Designing a nanobody against an S1 motif domain-containing protein

The target is an S1 motif domain-containing protein from a marine sediment metagenome, or possibly one domain of it.

Target sequence: MNKIIWTEKELEEVMKDTMVREFPPLGHVTAATRSETEATEISLVKGTITNVIVYLPPGVRDLVWVSVSLNDSSLLRAVGGDNQYHSVLAADNIKNGDIVKVLVKNYDAEFSHTVGVRVDVKESA

Starting nanobody, numbered sequentially along the chain: QVQLQESGGGLVQAGGSLRLSCVASGRTEGLYTGVWFRQAPGKERKFVAAIRDERIAYAESVKGRFTISRDNAKNTVHLQMNSLKPEDTAVYYCHSIDRDTHKEYWGKGTQVTVSS

Co-folded model of the target and the binder:
């Protein structure tokens, strides 16, 4: 099991010594039944990606898979789960105008599902 | 369900100015990021400027010369281009992203030509 589960307090402690900016809040991405949904955001920051975080809420029951890319290069490949956070350390550089894409595959025939996605950036001057 | 329309392109001498506008129509309630890209013949499309809420970002090659702004009442994003150079010659594309669906939209582009 490679999942990481963080309390709110633990997450705050990890973040307190960095200038972390949530790269435009992709926030929530909703995928319709039996669909592949691609969400796109553009960076208005320059810096280093420090974390890619994906939240799979209760009820998705391993039917939902999430991938995240930066300019078509993978940051996080096909993570799944139920009621889980995935947090992956990254060191990729990001600049103004770079494109982050989130692909959400929903294999559920009955329900749409919404996942959370966050990309944290330590902004540089 | 969203259409973006650029205007304001044309021919101008080096050192001159142009103001581009991008008007959004259709279901525009969720659009939050306004972006300009440009593409010179035979080259890849390159980022120029973006505005999202109060945050603004520019490509280094245009910083100090170009100013992006937005009139939310008119669903319009502007690009004021000053001190134009021949290397600014390109088709300028308006681009926007929906806050809720994260779907992206592109305009058809407007030609800017800067003569020496």

All structures and outcomes here come from a model that predicts and scores the interface, and none is confirmed by experiment.

1. What happens when the nanobody takes A57S in CDR2 and D98R in CDR3? Predicted binding is improved, and this design becomes the baseline. A57 rests against target L44 and N96, whereas serine keeps the L44 contact and adds a hydroxyl, forming a hydrogen bond with N96. D98 grazes target E41, while R98 has no lasting partner. Elsewhere, binder E104 gains a salt bridge to target K101. The new bond and the removal of an acid near E41 may both help, but their effects cannot be separated.

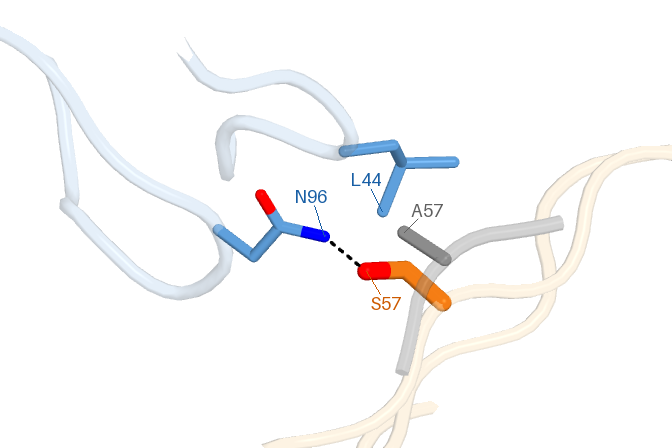
A57S beside target L44 and N96, with the old side chain in gray, the new one in orange and target residues in blue. The close-ups each come from a single predicted structure, whose polar contacts are dashed; the text counts only contacts that most of the models share.

2. How does the baseline respond to I97L and R98H, both in CDR3? The variant is a poorer predicted binder and is set aside. Leucine lies against target T40, E41 and I42 just as isoleucine does, and H98 only brushes E41, so the contacts do not explain the decline. Isoleucine's branch next to the backbone, on the beta carbon, may fit better, though losing R98 could also matter.

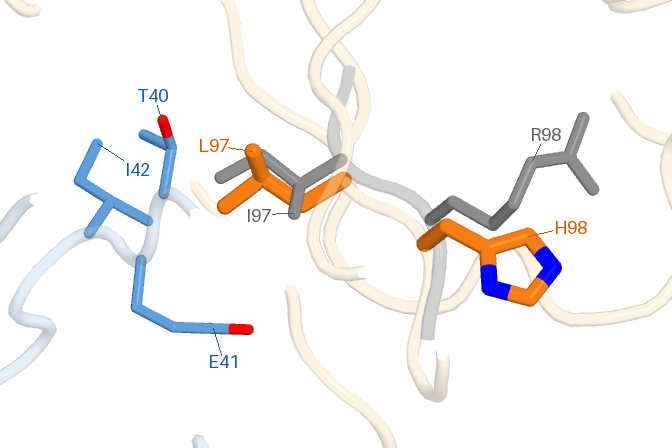
I97L and R98H with target T40, E41 and I42.

3. What follows from pairing I97R with E104S in CDR3? Predicted binding is greatly reduced, and the baseline stays. There, I97 sits on target T40, E41 and I42, while E104 touches T40 and pairs with target K101, despite lying near the like-charged target E38. The variant cannot be placed reliably, so its contacts are unknown. A long, charged side chain at 97 and the removal of the acid at 104 are both plausible causes.

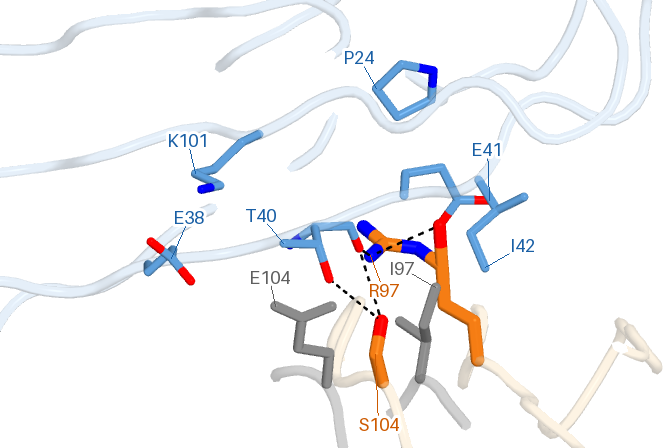
I97R and E104S among target P24, E38, T40, E41, I42 and K101.

4. What if the same positions take I97S and E104H? This design is far inferior by the score and is dropped. Again the model finds no dependable arrangement for the complex. Serine lacks most of the surface that isoleucine lays against the target strand at T40 to I42, and histidine cannot offer target K101 a negative charge. Either loss could be responsible.

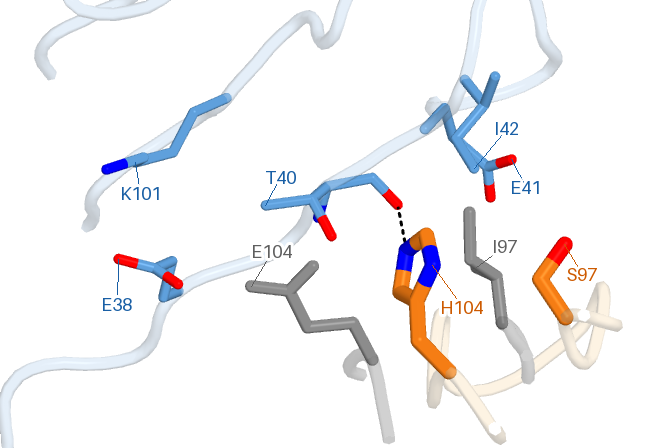
I97S and E104H near target E38, T40, E41, I42 and K101.

5. How do Y32R in CDR1 and S57T in CDR2 fare together? The variant is predicted to bind more weakly, so neither is kept. Y32 touches and hydrogen bonds to target E41, while R32 forms a salt bridge with it and reaches target P25. T57 preserves serine's contacts with target L44 and N96 and presses further against N96. These contacts look favorable and leave the result unexplained, a reminder that a new salt bridge does not guarantee a gain.

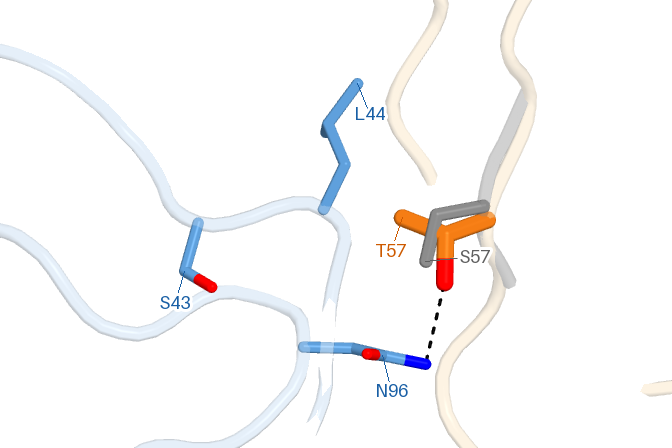
S57T alongside target S43, L44 and N96.

6. What is the effect of A50S and R52L in CDR2? The result is a much poorer predicted binder, and the baseline holds. A50 has only a glancing contact with target L44, but R52 forms a salt bridge with target E41, hydrogen bonds to the backbone of I42 and lies along L44. The variant has no trustworthy placement. Leucine's side chain can make neither polar interaction, which makes R52L the likelier cause, although A50S is not ruled out.

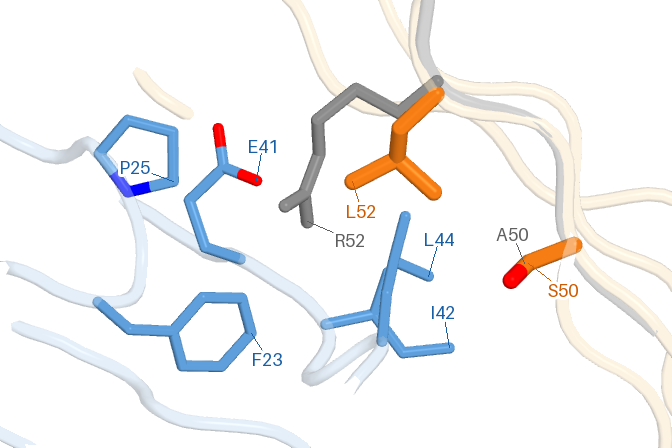
R52L and A50S laid onto the baseline's pose, with target F23, P25, E41, I42 and L44.

7. Does R55L, alone in CDR2, make a difference? Predicted binding is essentially unchanged, and R55 is retained. The arginine sits near target R21, another positive charge, whereas leucine contacts target L44. Trading a possible repulsion for a hydrophobic contact sounds useful, but the even result suggests that this position contributes little.

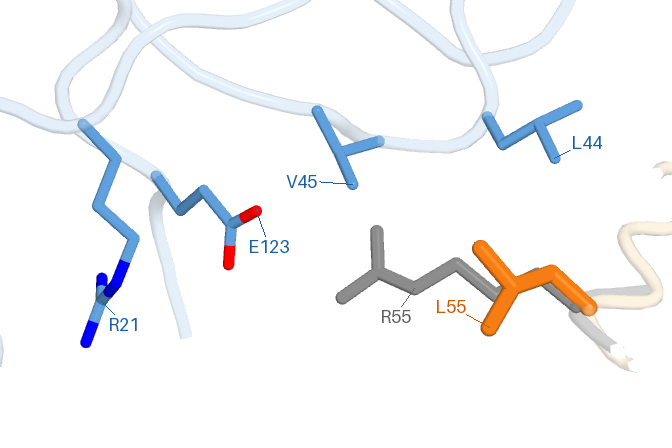
R55L with target R21, L44, V45 and E123.

8. How does I97Y in CDR3 compare with the baseline? It is predicted to bind far more weakly and is discarded. Tyrosine touches target E41 and hydrogen bonds to it and to the I42 backbone, but gives up isoleucine's close fit against T40 and I42. Binder H102 also loses its backbone hydrogen bond with target T40 and its hold on E41. The bulky ring probably displaces this part of CDR3, costing more than its own bonds repay.

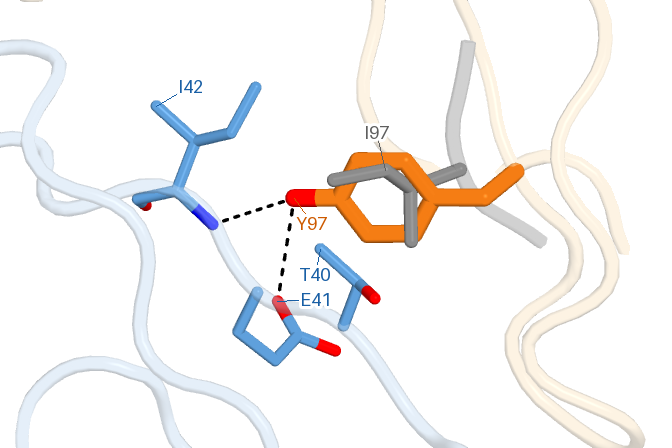
I97Y next to target T40, E41 and I42.

9. What comes of E29P in CDR1 together with I97T in CDR3? The pair is superior by the score, and both enter the baseline. Position 29 makes no persistent target contact before or after. Where isoleucine spans target T40 to I42, threonine concentrates on E41, touching it and hydrogen bonding to it. Binder T33 gains a hydrogen bond to target E41 as binder Y32 loses its own, and binder H95 meets target I42 as framework F37 and F47 leave it. Threonine plausibly suits the site by keeping the beta branch while adding a hydroxyl, though proline may contribute by stiffening CDR1.

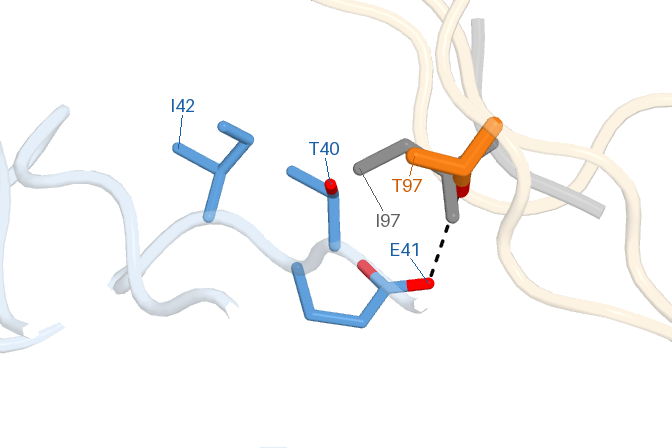
I97T beside target T40, E41 and I42.

10. What does V35T in CDR1 do? The design is predicted to bind more tightly, and the replacement is carried forward. Valine and threonine have nearly the same shape, and both rest on target I42. Binder F37 picks up a contact with target I99, while binder S57 loses a hydrogen bond to the backbone of target L44. The gain belongs to V35T, but its own contacts do not explain it; a small shift in how the nanobody sits is one possibility.

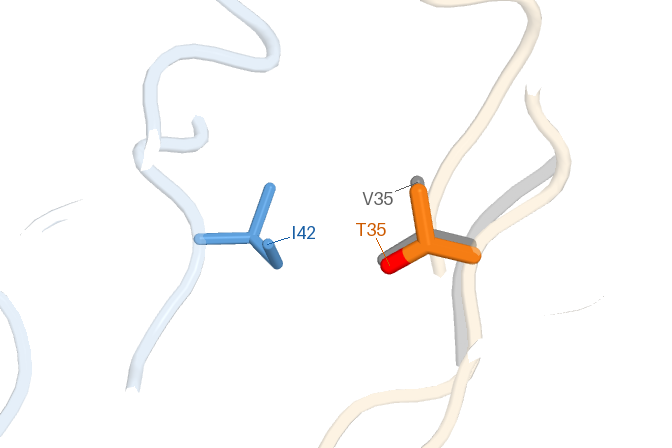
V35T with target I42.

11. Where do Y32I in CDR1 and T97S in CDR3 lead? Predicted binding is sharply reduced, and neither is adopted. I32 still touches target E41, as tyrosine does. S97 hydrogen bonds to the backbone of target T40 in place of threonine's contacts with E41, and binder T33 and H102 each lose some of their target contacts. A hydroxyl alone seems insufficient at 97, where threonine's methyl group may hold the side chain in position. Y32I could share the blame.

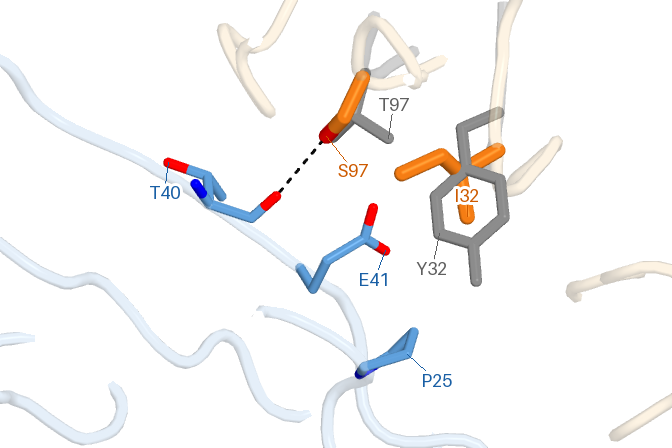
T97S and Y32I with target P25, T40 and E41.

12. How does the design fare with S57G in CDR2 and T97R in CDR3? By the score it is far inferior, so the baseline stands. The model cannot settle on a convincing complex. Glycine removes the hydroxyl that can bond to target N96, and arginine replaces threonine's compact contact with target E41. Although its charge complements E41, arginine may be too long here, consistent with trial 3, but neither trial tests it alone.

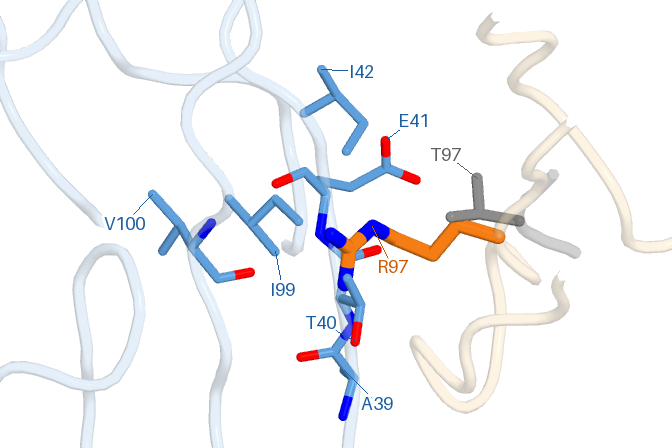
T97R laid onto the baseline's pose, with target A39, T40, E41, I42, I99 and V100.

13. What results from R52M in CDR2 plus E104S in CDR3? The variant is a far poorer predicted binder and is not kept. Methionine touches target P24 and L44 but lacks arginine's salt bridge to E41 and hydrogen bond to the I42 backbone. S104 stays against target T40 without the salt bridge to K101. A new salt bridge from binder R55 to target E22 does not compensate. The lost polar contacts probably matter, though the cost cannot be assigned to either replacement.

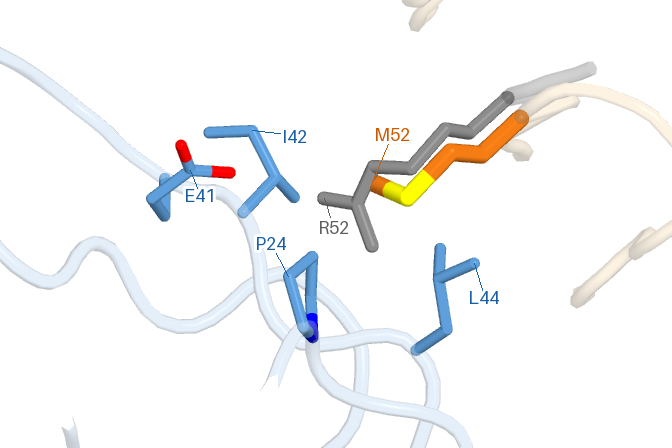
R52M among target P24, E41, I42 and L44.

14. What about R52K and Y58W, both in CDR2? Predicted binding is reduced, leaving the baseline in place. Lysine reproduces arginine's contacts with target E41, I42 and L44, and either aromatic residue at 58 merely skims target N96. The losses appear in CDR1, where Y32 leaves target E41 and T33 lets go of both E41 and I42. One or both replacements may therefore act indirectly, by shifting the neighboring loop.

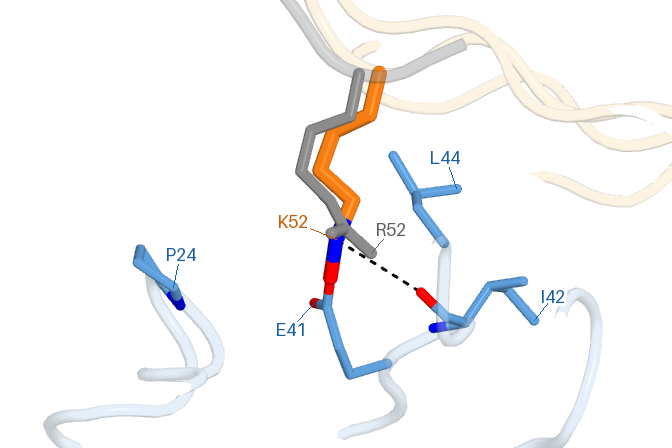
R52K near target P24, E41, I42 and L44.

15. How do Y32L in CDR1 and K103R in CDR3 affect the design? It is about level by the score, and the baseline is retained. Tyrosine leans on target E41, whereas leucine makes only faint contact with P25 and E41. Lysine and arginine at 103 each just reach target E38. The aromatic ring at 32 appears dispensable, which points toward T97S as the larger problem in trial 11 without proving it.

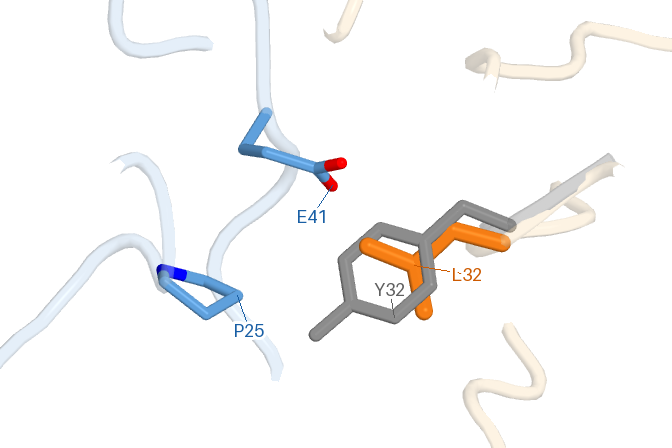
Y32L beside target P25 and E41.

16. What happens with H95R alone in CDR3? The variant is predicted to bind more weakly, so H95 stays. Arginine keeps histidine's contact with target I42 and adds a hydrogen bond to T40. However, binder E104 loses both its contact with T40 and its salt bridge to target K101, and binder F37 parts from target I99. The longer, positive side chain seems to gain its bond at its neighbors' expense.

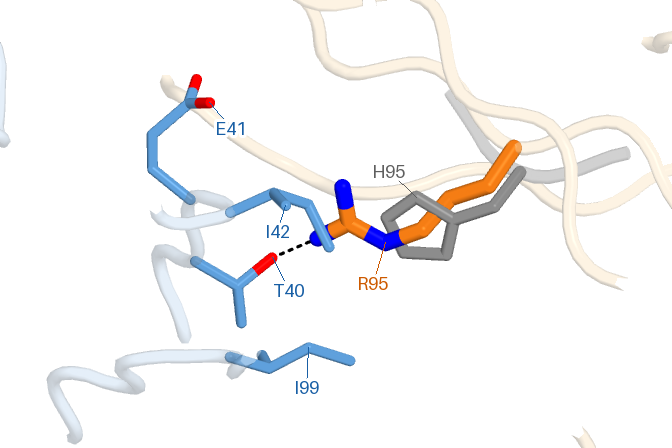
H95R with target T40, E41, I42 and I99.

17. What is the outcome of R52Q with R55N in CDR2? Predicted binding is roughly unchanged, and the baseline remains. Q52 keeps the contact with target L44 but loses the salt bridge to E41 and the hydrogen bond to the I42 backbone. N55 meets L44 more lightly than R55 does, while binder A50 moves against it. The bonds of R52 are thus not indispensable in this setting. Since the leucine and methionine variants fare much worse, polarity at 52 may matter more than charge, though each comparison includes another replacement.

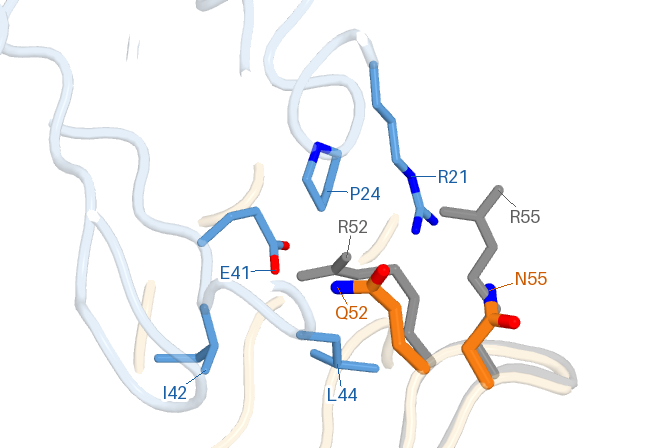
R52Q and R55N among target R21, P24, E41, I42 and L44.

The best design overall is the baseline from trial 10, carrying E29P, V35T, A57S, I97T and D98R. It is a far better predicted binder than the starting nanobody, and its interface is modelled with confidence.

Final sequence: QVQLQESGGGLVQAGGSLRLSCVASGRTPGLYTGTWFRQAPGKERKFVAAIRDERISYAESVKGRFTISRDNAKNTVHLQMNSLKPEDTAVYYCHSTRRDTHKEYWGKGTQVTVSS

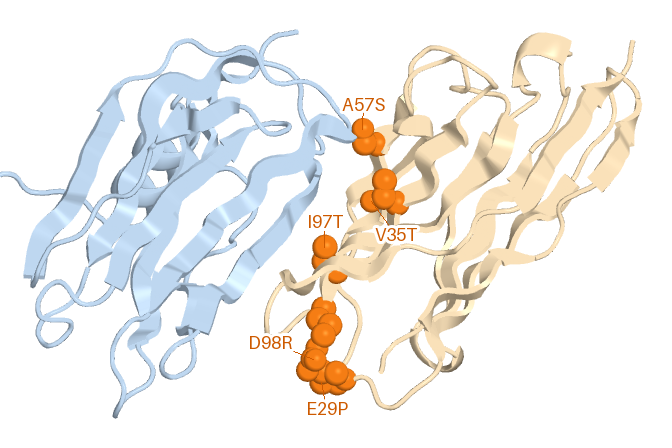
The whole final complex, with the target in pale blue, the binder in pale orange and side chains that differ from the start as orange spheres.

The predictions favor a binder that fits closely along the target strand at T40 to I42, offering polar partners to E41 and compact surfaces to I42. Binder position 97 appears especially selective, preferring a small, beta-branched side chain: threonine features in the best design, and isoleucine is workable. Threonine is also favored over valine at 35, where it joins binder T33 and H95 around target I42. Binder H102, never itself replaced, pairs backbone to backbone with target T40 and hydrogen bonds to E41.

Around this center, the favored designs have serine at binder 57 for target N96, an acid at 104 for target K101, and a polar residue at 52, either arginine or, alongside N55, glutamine. These preferences are inferred from paired replacements. Framework F37 covers target I99 and F47 covers target N96 and G97, while binder positions 32, 55 and 103 tolerate some change.

The predictions argue against tyrosine at 97 and arginine at 95 and, less directly, against arginine, serine or leucine at 97, hydrophobic residues at 52 and removal of the acid at 104. They give no reward for a new hydrogen bond or salt bridge that comes with the loss of the H102 backbone pairing or the E104 salt bridge.